# Mutating a nanobody against a RelE/ParE family toxin

The target is a type II toxin-antitoxin system RelE/ParE family toxin from a Hyphomicrobiales bacterium.

Target sequence: MKVVLHPGVRSDLESILEWLASERPAAIEPLLRHIDEAIARLSAWPGVAPPVEFGSDIRVVALTRHPYRIFYRVARDAIQILHIRHTSRAPWEGGR

Starting nanobody, numbered sequentially: QVQLQESGGGLVQAGGSLRLSCAASGTISRSNIMGWYRQAPGKEREFVAAIRILGSTDYADSVKGRFTISRDNAKNTVYLQMNSLKPEDTAVYYCAVGDGFGLRRLYNAYWGQGTQVTVSS

Modelled complex:
């Protein structure tokens, strides 16, 4: 299934990389590799993760070994990756 | 919008070297990946090498140790130094830039027109 990155992902990634470059540069490449692997799994298994809340079309998957979650939507022709956010952030507020 | 201009292709004997260049016009994000792909006649396009603007690199196993990708941060330009060339390296080489996490998968990619590399035995 095709994967599309929402513009918010670029912004999220730039913020994450800027913070990690300053604070934990050795974590950058492992994190990026695990995000890539997670997105590949979502491409193969789009419905694998639960909605962020009942009735939402937005789903969330947590990364193994990293404090980040991937927010995505399954559209007709594609999986739309909406955000990548640290797990300690407030609950999802960008949907409805 | 990003436009890519490749140069440096040509004909070379086996064991020789070539250096490909790819200049990007437009704005490139620090999170973007620039890379090289190649396609031989009758084959699918395959990954060759990529570099994150922040510096990390990856290579296809078939070119590791022979090819080196590098970039000029000020010019939005990526280079592929190809040494110890073999006839099986003959292909059209495409430059690409896009969003990505792993270095081998690009999203929303812009592609160059391709440059022919021919390695004679």
């Amino acid at each position: 299934m095709k994967v599309v990155l929402h513009p918010g992902v670029r912004s999220d990634l730039e913020s994450i990389l800027e913070w990690l470059a300053s604070e934990r540069p050795a974590a950058i490449e492992p994190l990026l590799r695990h995000i890539d692997e997670a997105i590949a799994r979502l491409s193969a298994w789009p419905g694998v993760a639960p909605p962020v809340e009942f009735g939402s079309d937005i789903r969330v998957v947590a990364l193994t070994r990293h404090p980040y979650r991937i927010f995505y939507r399954v559209a007709r022709d594609a999986i739309q990756i909406l955000h990548i956010r640290h797990t300690s952030r407030a609950p999802w507020e960008g949907g409805r | 919008q990003v436009q890519l201009q490749e140069s440096g292709g040509g004909l070379v004997q086996a064991g020789g070297s070539l250096r490909l260049s790819c200049a990007a016009s437009g704005t490139i994000s620090r999170s973007n990946i620039m890379g090289w792909y190649r396609q031989a006649p009758g084959k699918e396009r395959e990954f060759v090498a990529a570099i994150r603007i922040l510096g990390s690199t990856d290579y296809a196993d078939s070119v590791k140790g022979r090819f080196t990708i590098s970039r000029d941060n000020a010019k939005n330009t990526v280079y592929l130094q190809m040494n110890s060339l073999k006839p099986e390296d003959t292909a059209v080489y495409y430059c690409a830039v896009g969003d990505g996490f792993g270095l081998r998968r690009l999203y929303n990619a812009y592609w160059g027109q391709g440059t022919q590399v021919t390695v004679s035995s």

All structures and binding outcomes here are computed predictions, not measurements.

## Step 1: R52L/L54I

Problem: What is the predicted verdict on the binder mutations R52L/L54I: help, hindrance or neither?

Solution: A hindrance, so the starting design remains the template, the best design so far. In CDR2, R52 forms a salt bridge with target E29 and rests against L32, while L54 meets target L17. The replacements only graze target L32 and I28, respectively. Either mutation could be responsible.

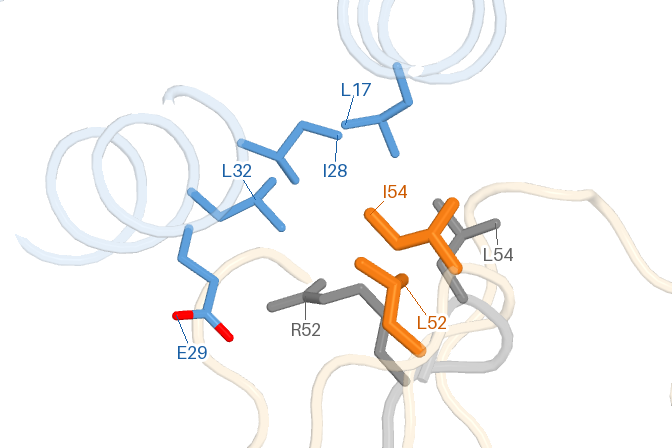
R52L/L54I near target L17, I28, E29 and L32, with old side chains gray, new ones orange and target residues blue. Each close-up shows one of several predicted models, with close polar atoms joined by dashes; some don't hold up in repeat predictions, and the text doesn't count them.

## Step 2: S29D/F101A

Problem: True or false: S29D/F101A is predicted to bind less tightly than the template.

Solution: True, by far, and no reliable binding mode emerges. F101 in CDR3 occupies a hydrophobic pocket lined by target L5, V9, L13, L32, I35, I39 and I84, which alanine could hardly fill. S29 in CDR1 hydrogen-bonds to target E14, which might repel aspartate. The two effects cannot be separated here.

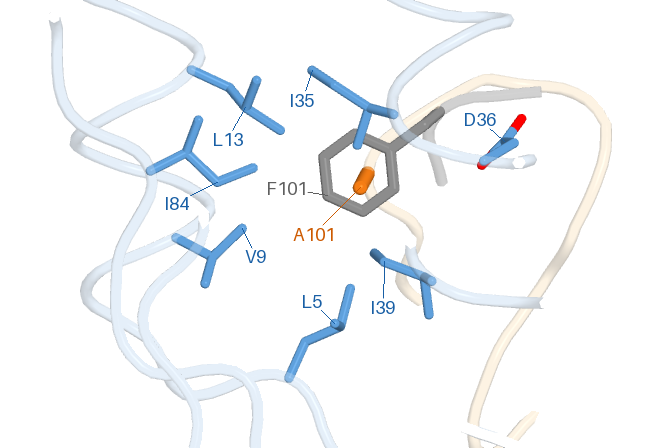
F101A with target L5, V9, L13, I35, I39 and I84.

## Step 3: S31Y

Problem: Does S31Y improve or worsen predicted binding?

Solution: Neither, so the template stays. S31 in CDR1 touches target L13. Tyrosine instead lies along target E14 and L17 and hydrogen-bonds to E18, including its backbone. The new contacts may merely offset the lost one.

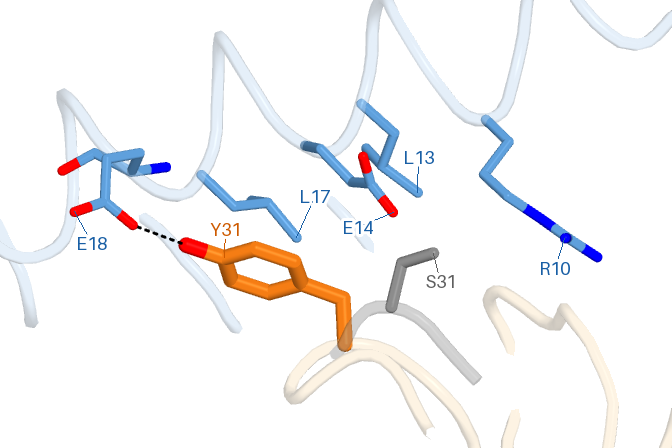
S31Y with target L13, E14, L17 and E18.

## Step 4: N32S/F101L

Problem: Is N32S/F101L expected to help, hinder or make no difference?

Solution: It hinders greatly. Position 32 in CDR1 loses only a glancing contact with target R10. L101 stays in the pocket but no longer reaches target V9, L32 or I84, and binder R105 loses its salt bridge to target D36. Poorer pocket filling is the likelier cause, though this pair does not isolate it.

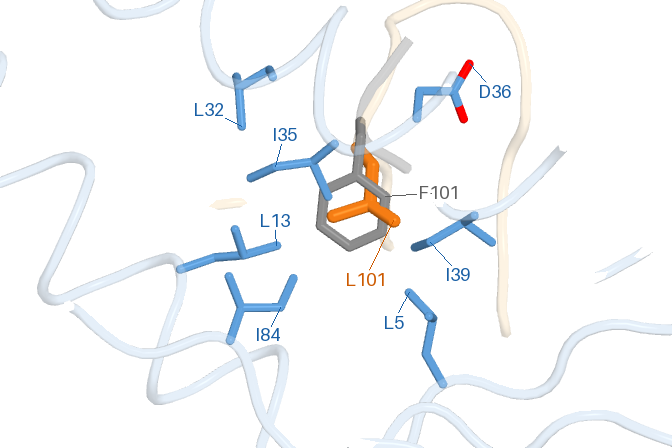
F101L with target L5, L13, L32, I35, I39 and I84.

## Step 5: L54W

Problem: True or false: L54W is expected to weaken binding.

Solution: False; predicted binding is tighter, and this variant becomes the template. Leucine meets only target L17. Tryptophan spans target L17, I28, E29 and L32 and hydrogen-bonds to E29, which binder R52 now also leans against. The broad indole probably covers this largely hydrophobic helical surface better, while offering an NH to the acid.

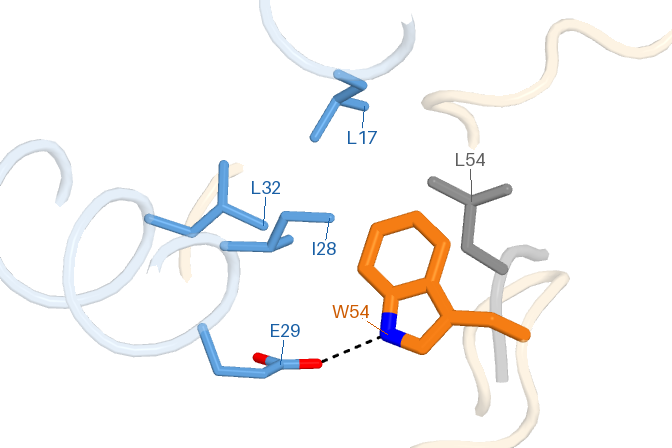
L54W with target L17, I28, E29 and L32.

## Step 6: G55V/G102Q

Problem: Is binding predicted to improve or worsen with G55V/G102Q?

Solution: It improves, and both mutations join the template. In CDR2, G55 has no lasting contact, whereas valine brushes target I28. In CDR3, G102 makes a backbone hydrogen bond to target D36, whereas glutamine lies against R33 and D36, a plausible fit for a long polar side chain. Binder R52 gives up its salt bridge to target E29, so that bridge appears dispensable, and replaces W54 at target L17. Neither mutation can claim the gain alone.

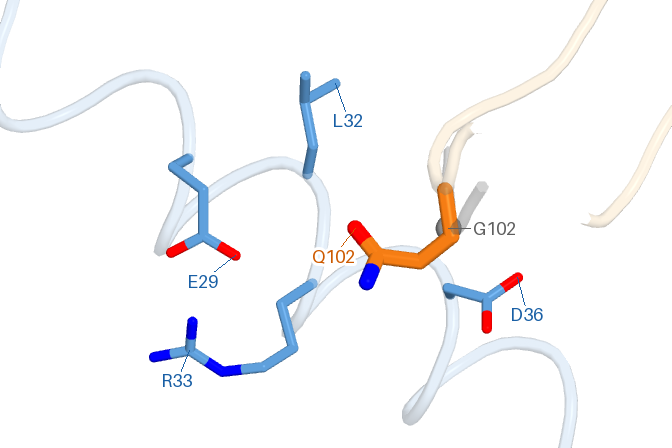
G102Q with target E29, L32, R33 and D36.

## Step 7: V55I

Problem: How does the prediction judge V55I: help, hindrance or neither?

Solution: Neither, really, and valine stays. Isoleucine trades a faint contact with target I28 for a firmer one with L17. Both similar, branched side chains seem to be tolerated here.

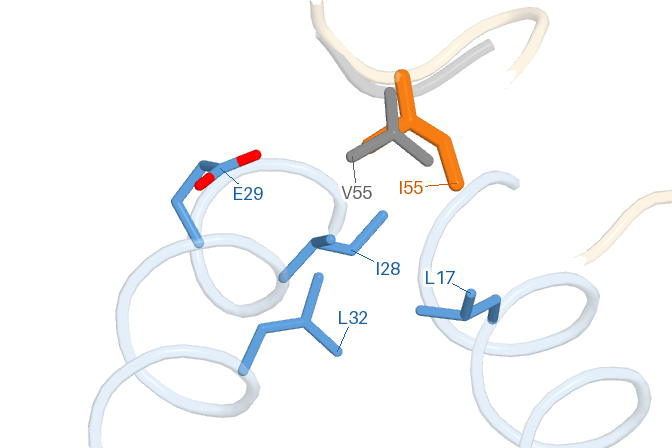
V55I with target L17, I28, E29 and L32.

## Step 8: F101L

Problem: True or false: F101L alone lowers predicted affinity.

Solution: True, and steeply. Leucine keeps target L13, L32 and I35 and picks up D36, but loses L5, V9, I39 and I84. Hydrophobicity alone appears insufficient: the pocket seems to need the size and flat shape of the ring.

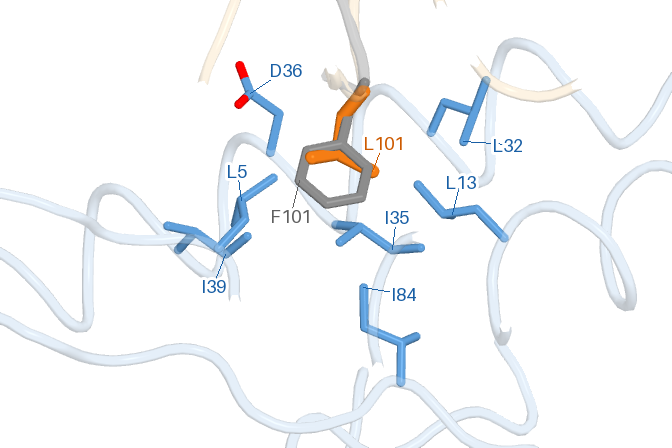
F101L with target L5, L13, L32, I35, I39 and I84.

## Step 9: F101A

Problem: Should we expect better or worse binding from F101A alone?

Solution: Much worse. The prediction cannot settle on a placement for the binder, presumably because a methyl group leaves the phenylalanine's pocket empty. This mutation could by itself account for step 2.

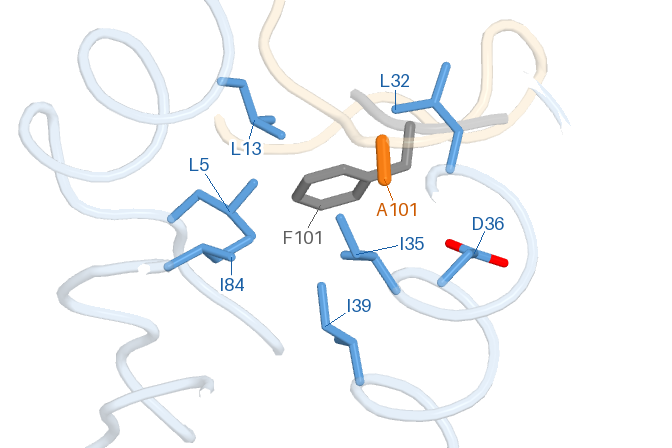
F101A with target L5, L13, L32, I35, I39 and I84.

## Step 10: R52T/Y107F

Problem: Does R52T/Y107F come out as a predicted help, a hindrance or neither?

Solution: A severe hindrance. R52 touches target L17, but threonine makes no lasting contact. In CDR3, F107 keeps the tyrosine's contacts with target strand residues V3 and L5 and adds I39. Meanwhile, binder S29 slips from target R10, and S31 from target L13 and E14. This loosening of CDR1 may matter, but it cannot be assigned to either mutation.

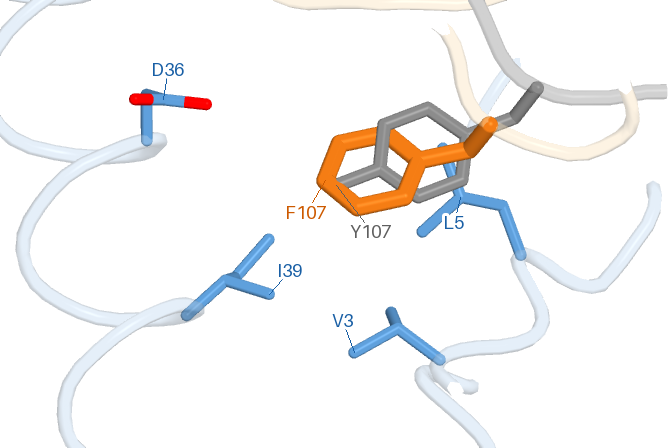
Y107F with target V3, L5, D36 and I39.

## Step 11: S31V/F101L

Problem: True or false: S31V/F101L binds less tightly than the template in the model.

Solution: True, far less tightly. V31 keeps the serine's contacts with target L13 and E14 and adds L17, while binder W54 gains target L17, E18 and A21. However, L101 again misses target L5, V9, I39 and I84. Given step 8, that loss probably dominates.

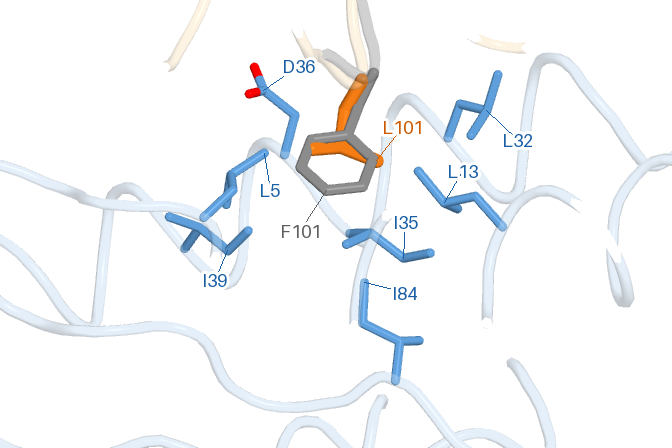
F101L with target L5, L13, L32, I35, I39 and I84.

## Step 12: F101S

Problem: Does F101S raise or lower computed affinity?

Solution: It lowers it sharply, leaving no trustworthy model of the complex. Serine is small and polar, so it probably cannot replace the ring among the target's leucines and isoleucines.

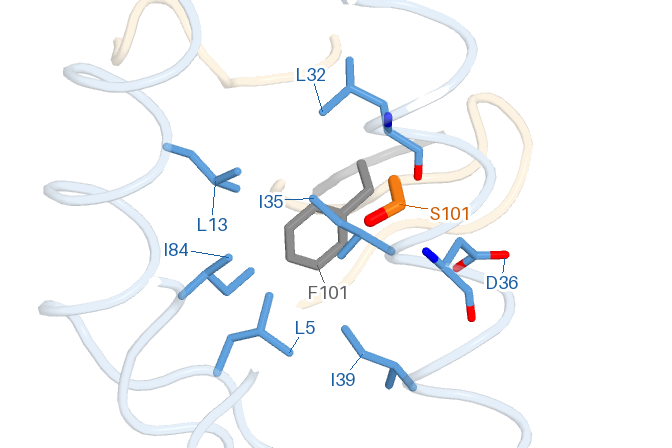
F101S with target L5, L13, L32, I35, I39 and I84.

## Step 13: Q102S

Problem: What is the modelled effect of Q102S: helpful, harmful or neutral?

Solution: Harmful, so glutamine stays. Serine still touches target D36 but loses R33. The glutamine's length appears useful for spanning both of these helix residues.

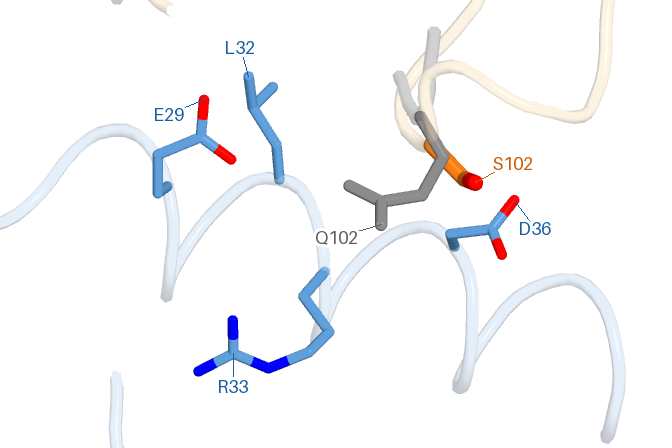
Q102S with target E29, L32, R33 and D36.

## Step 14: S31V

Problem: True or false: S31V alone is predicted to loosen binding.

Solution: False; it is predicted to tighten it, and the template now carries V31. Valine retains target L13 and E14 and adds L17. Binder W54 gains target L17, E18 and A21 as R52 leaves L17. A compact hydrophobic group seems to suit this helix face, reaching target L17 without giving up L13 as tyrosine does on the earlier template.

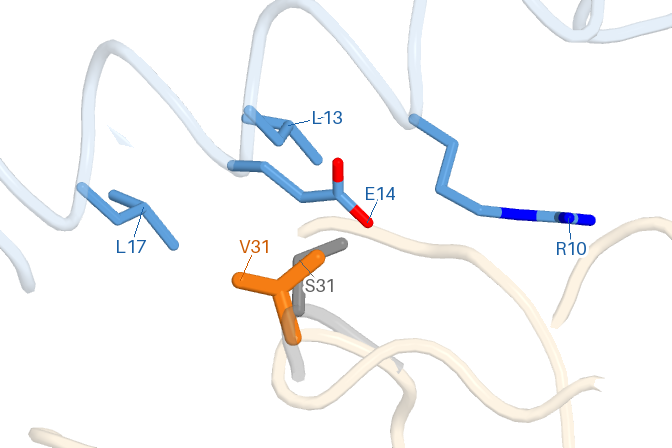
S31V with target R10, L13, E14 and L17.

## Step 15: G100A

Problem: Will G100A improve or worsen binding, according to the prediction?

Solution: It worsens it greatly. G100 in CDR3 only skims target L5 and L13, and alanine skims just L13, which hardly explains the drop. Elsewhere, binder Q102 switches its hydrogen bond from target D36 to the R33 backbone, while binder W54 and V55 lose target I28 and E29, respectively. Glycine may permit a loop shape that alanine disfavors.

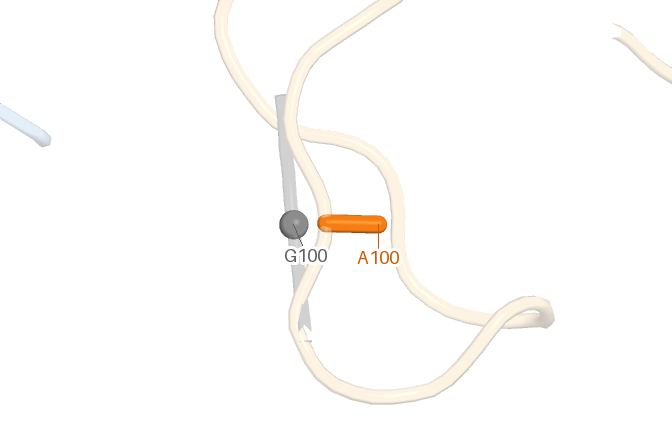
G100A, with no target residue near enough to be drawn.

## Step 16: Y107R

Problem: Is Y107R predicted to be a help, a hindrance or neither?

Solution: A major hindrance, with no dependable docking position found. Tyrosine covers target V3 and L5, and a flexible, charged arginine is probably a poor partner for that hydrophobic strand surface.

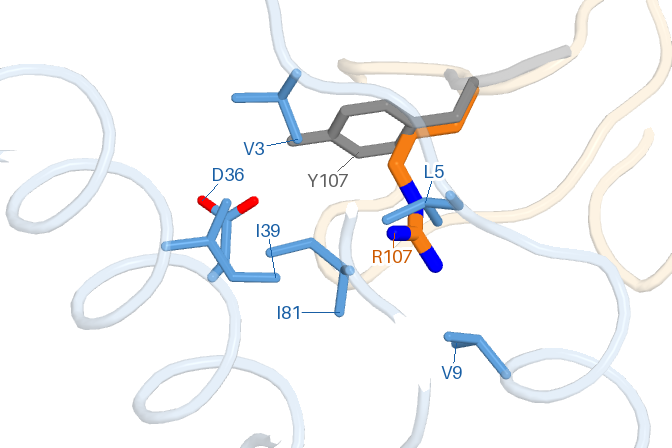
Y107R, laid onto the earlier design's pose, with target V3, L5, V9, D36, I39 and I81.

## Step 17: R30Y/S56V

Problem: True or false: R30Y/S56V is expected to bind less tightly than the template.

Solution: True, by a wide margin. In CDR1, R30 grazes target E18, whereas tyrosine meets target P7. In CDR2, S56 hydrogen-bonds to target E29 through both backbone and side chain, whereas valine lacks the hydroxyl and loses contact. Binder S29 also loses its hydrogen bond to target E14, and V31 leaves target E14 and L17. The binder seems to shift, and either mutation could be the cause.

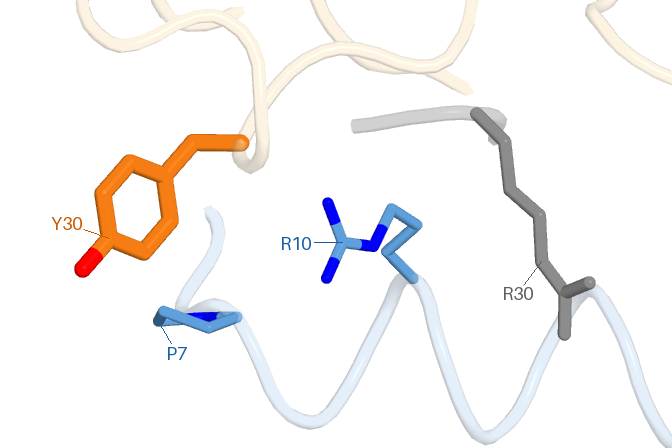
R30Y with target P7 and R10, with the old binder laid onto the new pose.

## The final design

The best design is the template from step 14, carrying S31V/L54W/G55V/G102Q. Its modelled interface is confident, and it is predicted to bind far better than the start.

Final sequence: QVQLQESGGGLVQAGGSLRLSCAASGTISRVNIMGWYRQAPGKEREFVAAIRIWVSTDYADSVKGRFTISRDNAKNTVYLQMNSLKPEDTAVYYCAVGDGFQLRRLYNAYWGQGTQVTVSS

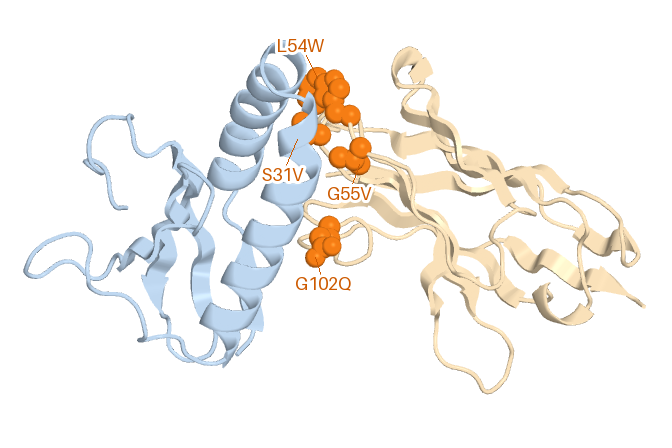
The whole final complex, with the target pale blue, the binder pale orange and side chains that differ from the start as orange spheres.

## What this target wants from a binder

The predictions favor, above all, phenylalanine at binder position 101, filling the pocket between the target's helices and strands. They also favor flexible glycine at 100 and an aromatic Y107 over target V3 and L5.

Along the helices, they favor compact, hydrophobic V31 against target L13 and L17, and broad W54 across target L17, A21 and I28. Binder position 55 accepts valine or isoleucine, while 102 does better with long, polar glutamine than with serine beside target R33 and D36.

Polar contacts complete the modelled interface, though none is tested in isolation. Binder D99 and R105 form salt bridges with target R10 and D36, respectively, and binder S29, S56 and N108 hydrogen-bond to target E14, E29 and the L5 backbone.

The predictions disfavor leucine, alanine or serine at binder position 101, alanine at 100 and arginine at 107. R52L/L54I, R52T/Y107F and R30Y/S56V are also disfavored as pairs, with their individual effects unresolved.